Mutations in a minibinder against an XRE family transcriptional regulator

The target is an XRE family transcriptional regulator.

Target sequence: MQSVPPLKLSAARNNAGLTQKEAAEKLGISYQTLSQYERNPSGVKLGMLQKMSELYGIPIEFIFFK

Starting binder sequence: MSAVEFMFRLIEGFRKRFEKIRSDAARDRFRRRAAKILARHLESMSMEEIARVLEHLDGAMPGAAAFVLERMQEDARRR

A model of the two together, with the target as the first chain:
Amino acid sequence: MQSVPPLKLSAARNNAGLTQKEAAEKLGISYQTLSQYERNPSGVKLGMLQKMSELYGIPIEFIFFK
Amino acid sequence: MSAVEFMFRLIEGFRKRFEKIRSDAARDRFRRRAAKILARHLESMSMEEIARVLEHLDGAMPGAAAFVLERMQEDARRR
Repeated sequence: MQSVPPLKLSAARNNAGLTQKEAAEKLGISYQTLSQYERNPSGVKLGMLQKMSELYGIPIEFIFFK
Repeated sequence: MSAVEFMFRLIEGFRKRFEKIRSDAARDRFRRRAAKILARHLESMSMEEIARVLEHLDGAMPGAAAFVLERMQEDARRR
């Protein structure tokens, strides 16, 4: 997995009250792409991580640290 | 050279200058300036790569990663 134990992206989405489909629409990606990111977040680029941080209402540092 | 290696070398250059600063206020100003420069290079990097850079940065200049994260959060609000 990754060397830093990040917050699980799916947990953050669920806490924001969003389904994968709803979140993907708001992020501007397909739900299949969001599902891939949630399974394997280590390769997700900063720009998308920033969008997720704002959409889910979590501080960006939770993505990199717990 | 990988993006992570490049960032480590840039951080080492900052660390050498940081070591010579005695004032707490001057150290914080240096952390903020370094963070601004470093953050520009993170845009193309992945979650895993950024986590490695932030960990290394805080080892080299304790407290500097917080300023990078602050800038990332500011940039996120503009999206």

All structures and binding outcomes here are computed predictions, not measurements.

Binder mutations S44T and E48K against the target: no predicted effect. T44 keeps the backbone hydrogen bond to target K45, and K48 still rests against target S42, bonded to it backbone to backbone. Main-chain bonds can survive a change of side chain, which may explain why even a charge reversal is tolerated. The starting design remains the parent sequence, the best so far and the base for the next variant.

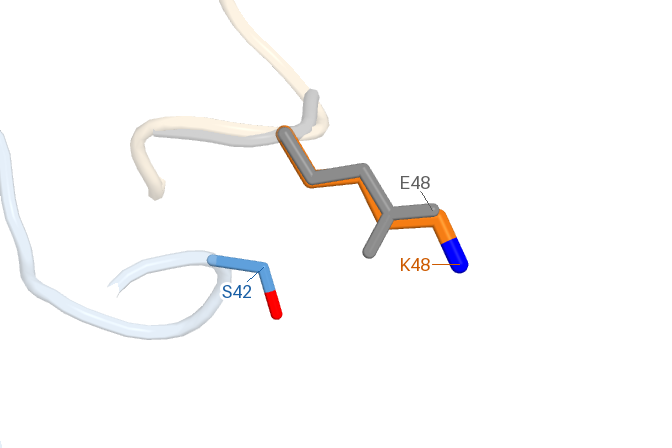
Binder E48K beside target S42, with the old side chain gray, the new one orange and the target blue. In every panel, a dashed line is a polar contact in that particular model; the text goes by what most predictions agree on, which may be fewer bonds.

For the S44D, M72R variant, the computed verdict is strongly detrimental. No reliable bound arrangement emerges. In the parent sequence, binder M72 on helix 4 lies against target L46, I60 and F64, a nonpolar patch that probably accommodates a charged arginine poorly. The new charge at binder position 44, beside target K45, could also contribute.

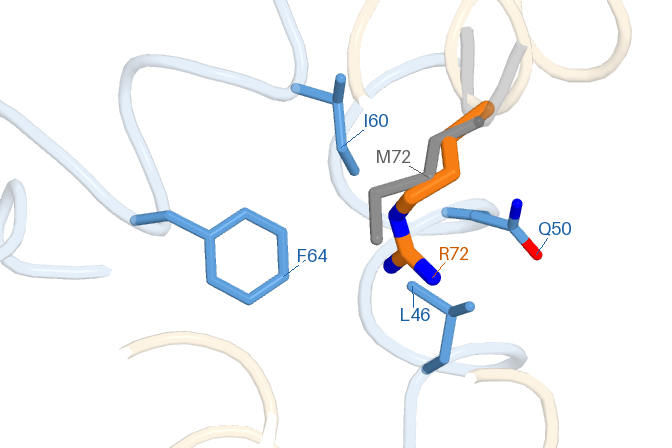
Binder M72R laid onto the earlier pose, with target L46, Q50, I60 and F64.

In the S44T, M47L variant, binding is predicted to be far weaker than in the parent sequence. The binder cannot be placed with confidence. Its original M47, on helix 3, reaches target P6, P41, S42, L49, I63 and F64. Since S44T is tolerated alongside E48K, suspicion falls on leucine, which is hydrophobic like methionine but shorter and branched.

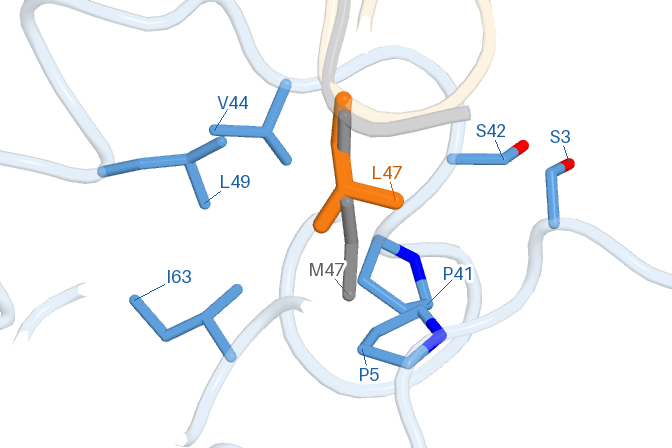
Binder M47L with target residues including P41, S42, V44, L49 and I63.

E43W with E48I is predicted to be highly unfavorable. The modelled complex is uncertain. In the parent sequence, binder E43 on helix 2 only grazes target L46, while binder E48 meets target S42. Both mutations trade an acid for a hydrophobic side chain, but these contacts do not explain so large a loss.

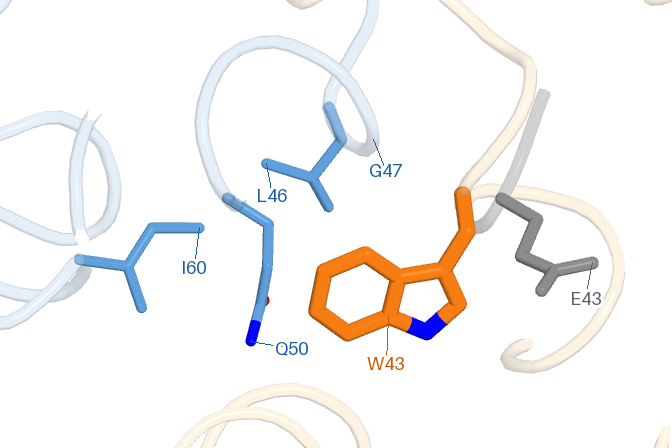
Binder E43W with target L46, G47, Q50 and I60.

The verdict on the M47E, Q73R variant, as modelled, is severely detrimental. No dependable binding mode is found, and either mutation could be responsible. Glutamate at binder position 47 brings a charge to the nonpolar target residues L49, I63 and F64. Arginine at binder position 73 replaces an amide that hydrogen-bonds to target S53, E54 and the I60 backbone, and its longer side chain cannot act as an acceptor.

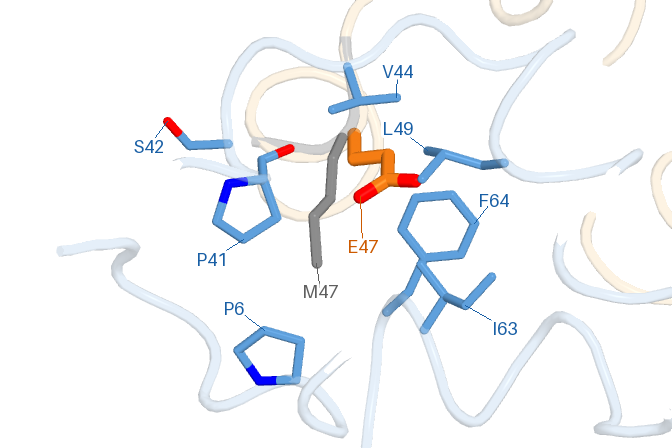
Binder M47E laid onto the earlier pose, with target residues including P41, L49, I63 and F64.

In the L42F, M47F variant, the expected bond with the target is much weaker than in the parent sequence. Binder F42 only brushes target L46, as leucine does. Binder F47 retains most of methionine's contacts but loses target P6. On helix 4, binder M72 leaves target L46 and I60, and binder Q73 loses its hydrogen bond to target S53 while gaining contact with target P59. Added bulk at one or both sites may shift how that helix sits.

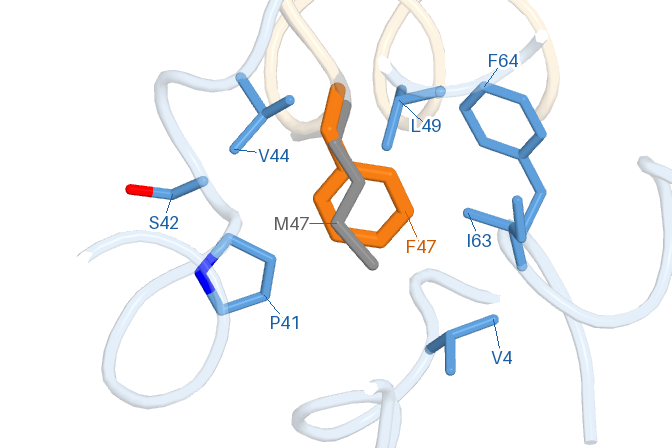
Binder M47F with target residues including P41, S42, L49, I63 and F64.

S46D with D58E is predicted to be favorable. Binder loop residue 46 gives up serine's hydrogen bond to the target S42 backbone, and as aspartate it lies against target S42, G43 and K45. Binder M47 gains a main-chain bond with target S42, and binder R79 settles against target Q50. An acid next to the target's lysine is a plausible source of the gain, since binder position 58 has no lasting contact before or after, but the two mutations are not tested apart. Both are carried into the new parent sequence.

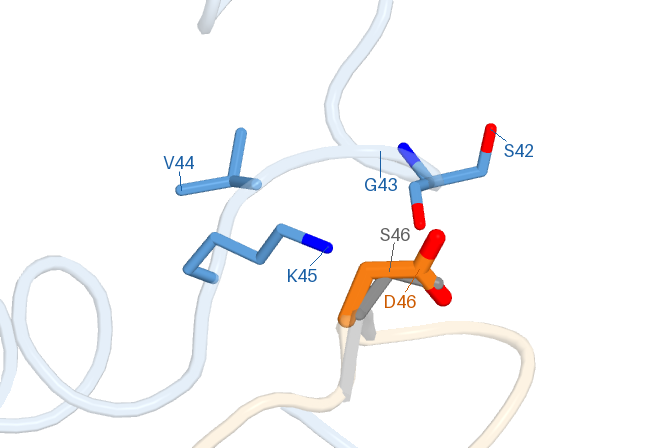
Binder S46D with target S42, G43, V44 and K45.

For the K36R, M47Y variant, the computed verdict is inconsequential. Binder position 36 makes no stable target contact with either side chain. Binder Y47 covers target P41, S42, L49, I63 and F64 as methionine does, keeping the main-chain bond with target V44 but not the one with S42. Binder M72 also loses touch with target F64. An aromatic ring evidently can fit at binder position 47, but the parent sequence stays as it is.

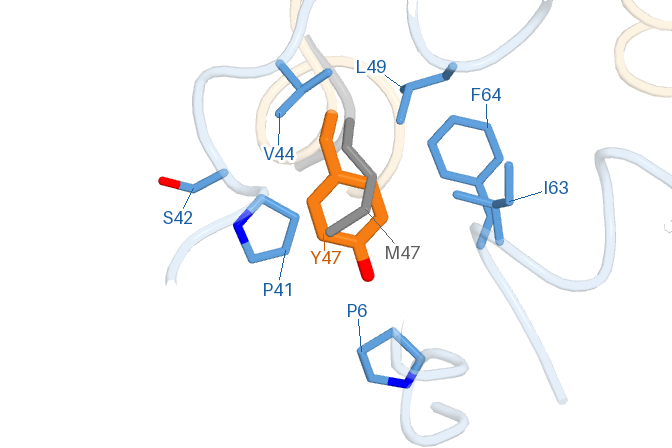
Binder M47Y with target residues including P41, V44, L49, I63 and F64.

In the M45P, E55F variant, modelled binding is far weaker than in the parent sequence. The binder has no well-defined placement. Its M45 normally pairs backbone to backbone with target L46, and proline, which lacks an amide hydrogen and restricts the main chain, could disrupt that pairing. Binder E55 has no persistent target contact, though an indirect effect of phenylalanine there remains possible.

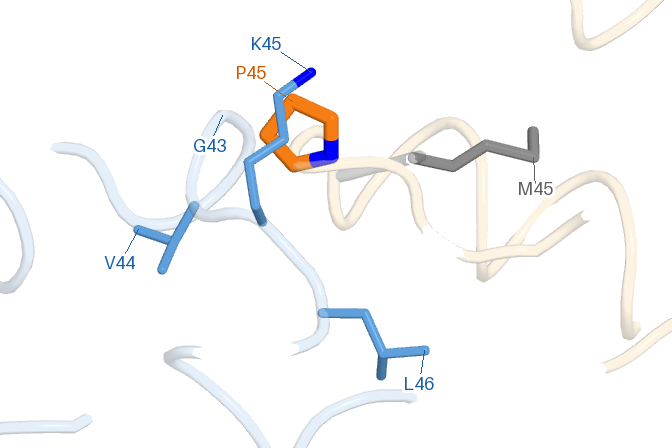
Binder M45P laid onto the earlier pose, with target G43, V44, K45 and L46.

A76E with R79E is computed to be strongly unfavorable. In the parent sequence, binder A76 sits against target Q50 and E54, and binder R79 hydrogen-bonds to target Q50. Neither glutamate holds a contact, and binder Q73 loses its hydrogen bond to target E54. Repulsion from that acidic target residue may push the end of helix 4 away.

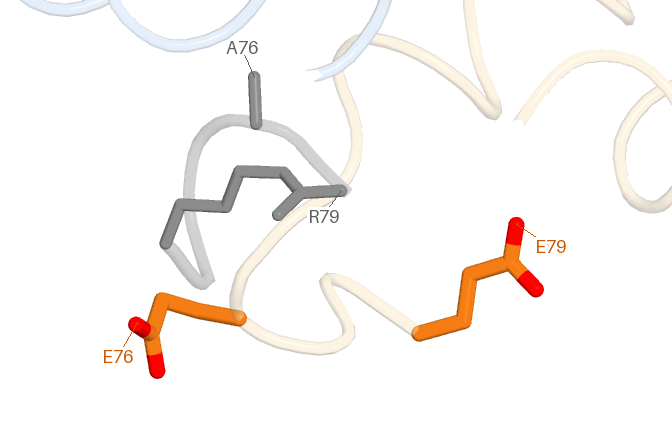
Binder A76E and R79E, with the old binder laid onto the new pose and no target residue near enough to draw.

The predicted verdict on the L42Y, M45L variant is highly detrimental. Binder Y42 now makes fuller contact with target L46, and binder L45 preserves the main-chain bond to the same residue. Binder A76 loses contact with target E54. These modest changes do not account for the size of the drop, and they show that a new contact is no guarantee of a better design.

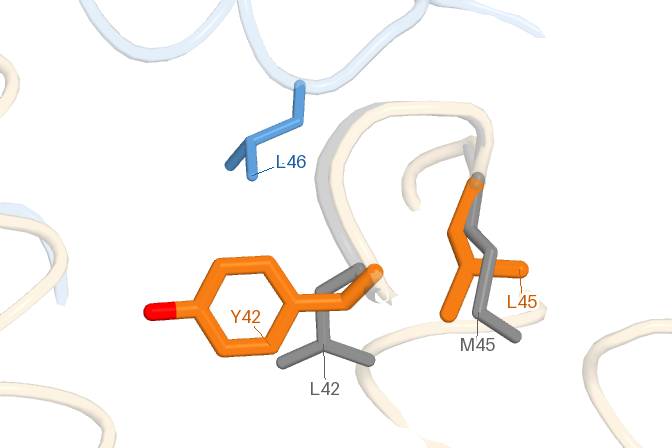
Binder M45L and L42Y with target L46.

In the M47V, L69K variant, binding is expected to be much weaker than in the parent sequence. The prediction yields no trustworthy complex. Valine is probably too short to span the target surface from P41 to F64 that binder M47 covers. Lysine at binder position 69 might pair with target E61, but it also replaces leucine's nonpolar contact with target F64 and F65. Either change could cause the loss.

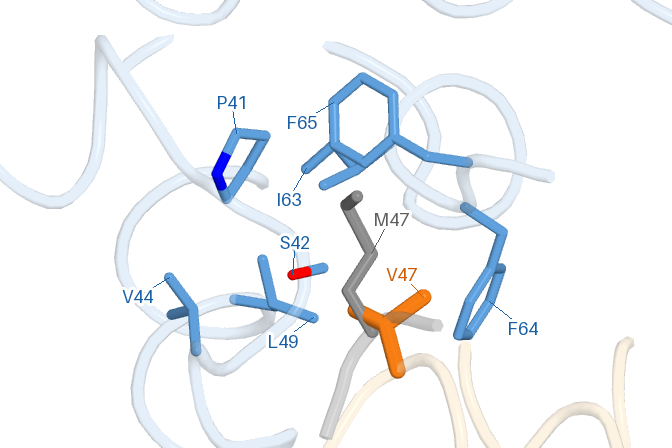
Binder M47V with target residues including P41, L49, I63, F64 and F65.

M45W with A76N is predicted to be very unfavorable. The binder's position on the target is unresolved. Tryptophan adds bulk to the loop that pairs with the target L46 backbone, and asparagine enlarges a small residue lying against target Q50 and E54. Crowding at either site is a reasonable guess.

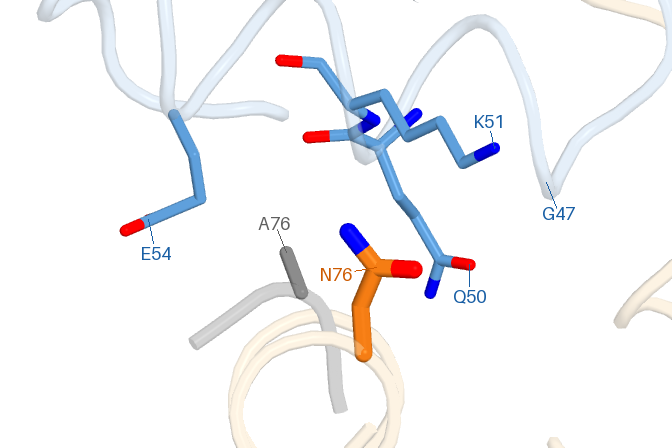
Binder A76N laid onto the earlier pose, with target G47, Q50, K51 and E54.

For the M45E, Q73S variant, the modelled verdict is strongly detrimental. Again no reliable bound structure appears. Serine at binder position 73 is likely too short to bridge target S53, E54 and the I60 backbone as glutamine does. The charge at binder position 45, next to target L46, may matter too. Every replacement of binder M45 so far accompanies a large loss, though always with a second mutation.

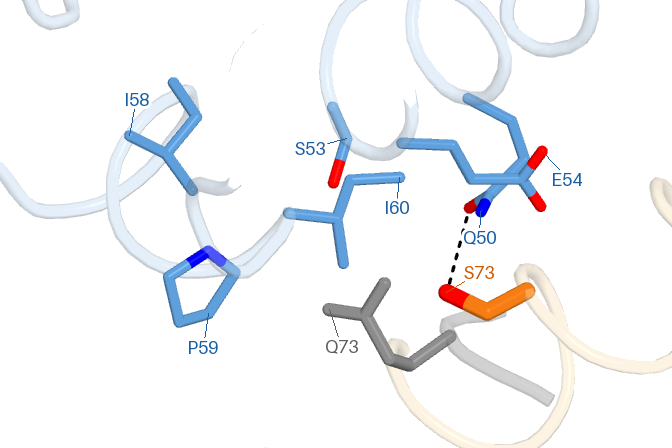
Binder Q73S with target residues including Q50, S53, E54 and I60.

In the D46H, M72I variant, predicted binding is weaker than in the parent sequence. Binder H46 touches target G43, V44 and K45 but no longer S42, and binder S44 loses its backbone hydrogen bond to target K45. Binder I72 keeps target L46 and I60, leaves F64 and leans on Q50. Removing the acid beside the target's lysine may loosen the loop, or the β-branched isoleucine may suit helix 4 less well.

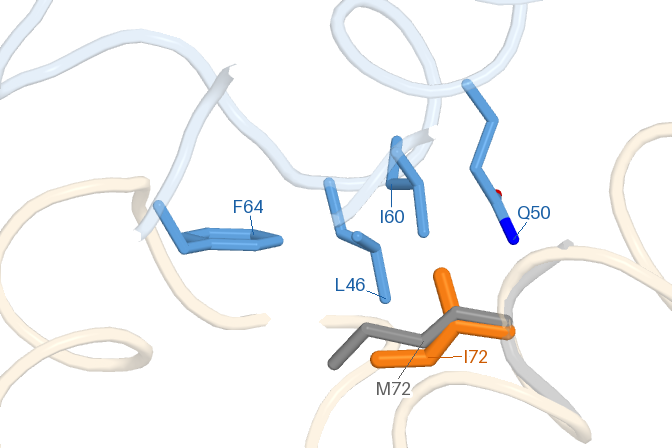
Binder M72I with target L46, Q50, I60 and F64.

E48S with M72L is computed to be favorable. Binder S48 keeps the main-chain pairing with target S42 and adds a side-chain hydrogen bond to that residue's backbone. Binder L72 retains target L46 and I60 and the backbone bond to target Q50. Like isoleucine it misses target F64, so that contact seems dispensable at this position. The gain may come from serine's added bond, leucine's fit in the helix, or both. Both mutations join the parent sequence.

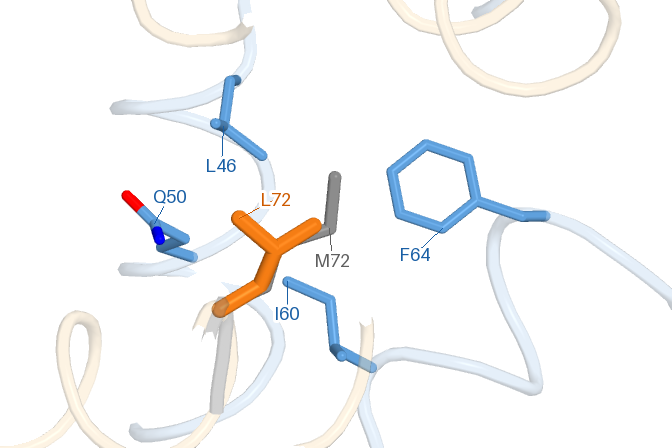
Binder M72L with target L46, Q50, I60 and F64.

The predicted verdict on the S44T, M47Y variant is inconsequential. Binder T44 preserves the backbone bond to target K45. Binder Y47 contacts the same target residues as methionine, losing the main-chain bond with target S42 while its hydroxyl bonds to the target I63 backbone. The two changes may roughly cancel, and neither mutation is kept.

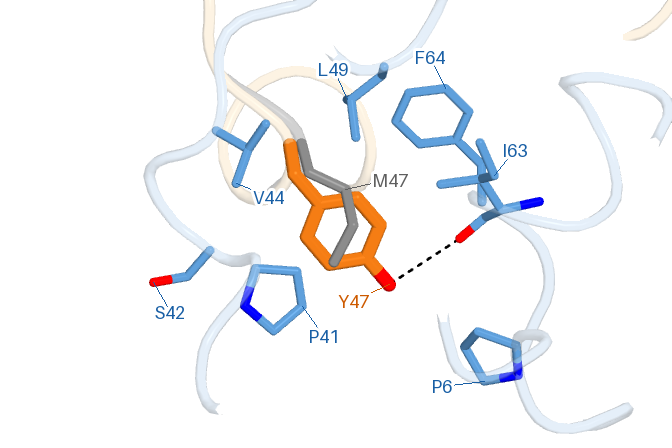
Binder M47Y with target residues including P41, S42, L49, I63 and F64.

The best design overall carries S46D, E48S, D58E and M72L. It is predicted to bind better than the starting design, and its interface is modelled with confidence.

Final binder sequence: MSAVEFMFRLIEGFRKRFEKIRSDAARDRFRRRAAKILARHLESMDMSEIARVLEHLEGAMPGAAAFVLERLQEDARRR

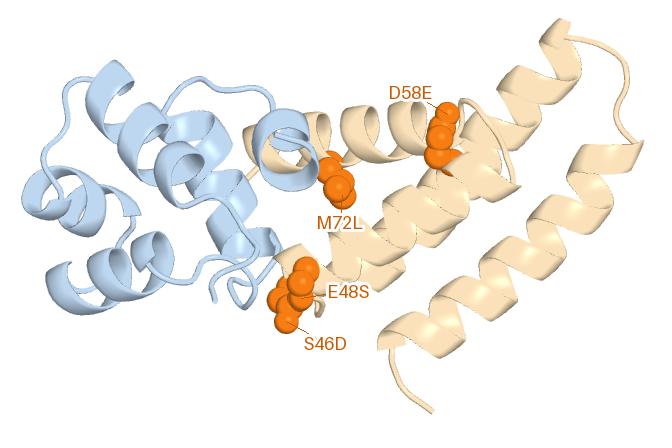
The whole final complex, target pale blue and binder pale orange, with side chains that differ from the start as orange spheres.

The predictions favor a binder whose residues 44 to 48 form backbone hydrogen bonds along target S42 to L46. Within this stretch they favor serine or threonine at binder position 44, methionine at 45, aspartate at 46 beside the target's lysine, and serine at 48. Binder position 47 appears to need a long, uncharged side chain reaching target P41, L49, I63 and F64. Methionine and tyrosine both serve, whereas variants containing leucine, valine, glutamate or even phenylalanine there fare much worse.

On the helices, the favored design keeps nonpolar I50, L54 and L69 against target F64 and the neighboring L46 or F65, with leucine or methionine at binder position 72 against target L46 and I60. It also retains binder Q73 for its hydrogen bonds to target S53, E54 and I60, and the small A76 and basic R77 beside target E54.

The predictions argue against charge at binder positions 47, 69 and 72, acids at 76 and 79, aromatic bulk at 42 and 43, and replacing M45, Q73 or A76. Because the mutations all come in pairs, each of these single-position preferences is an inference.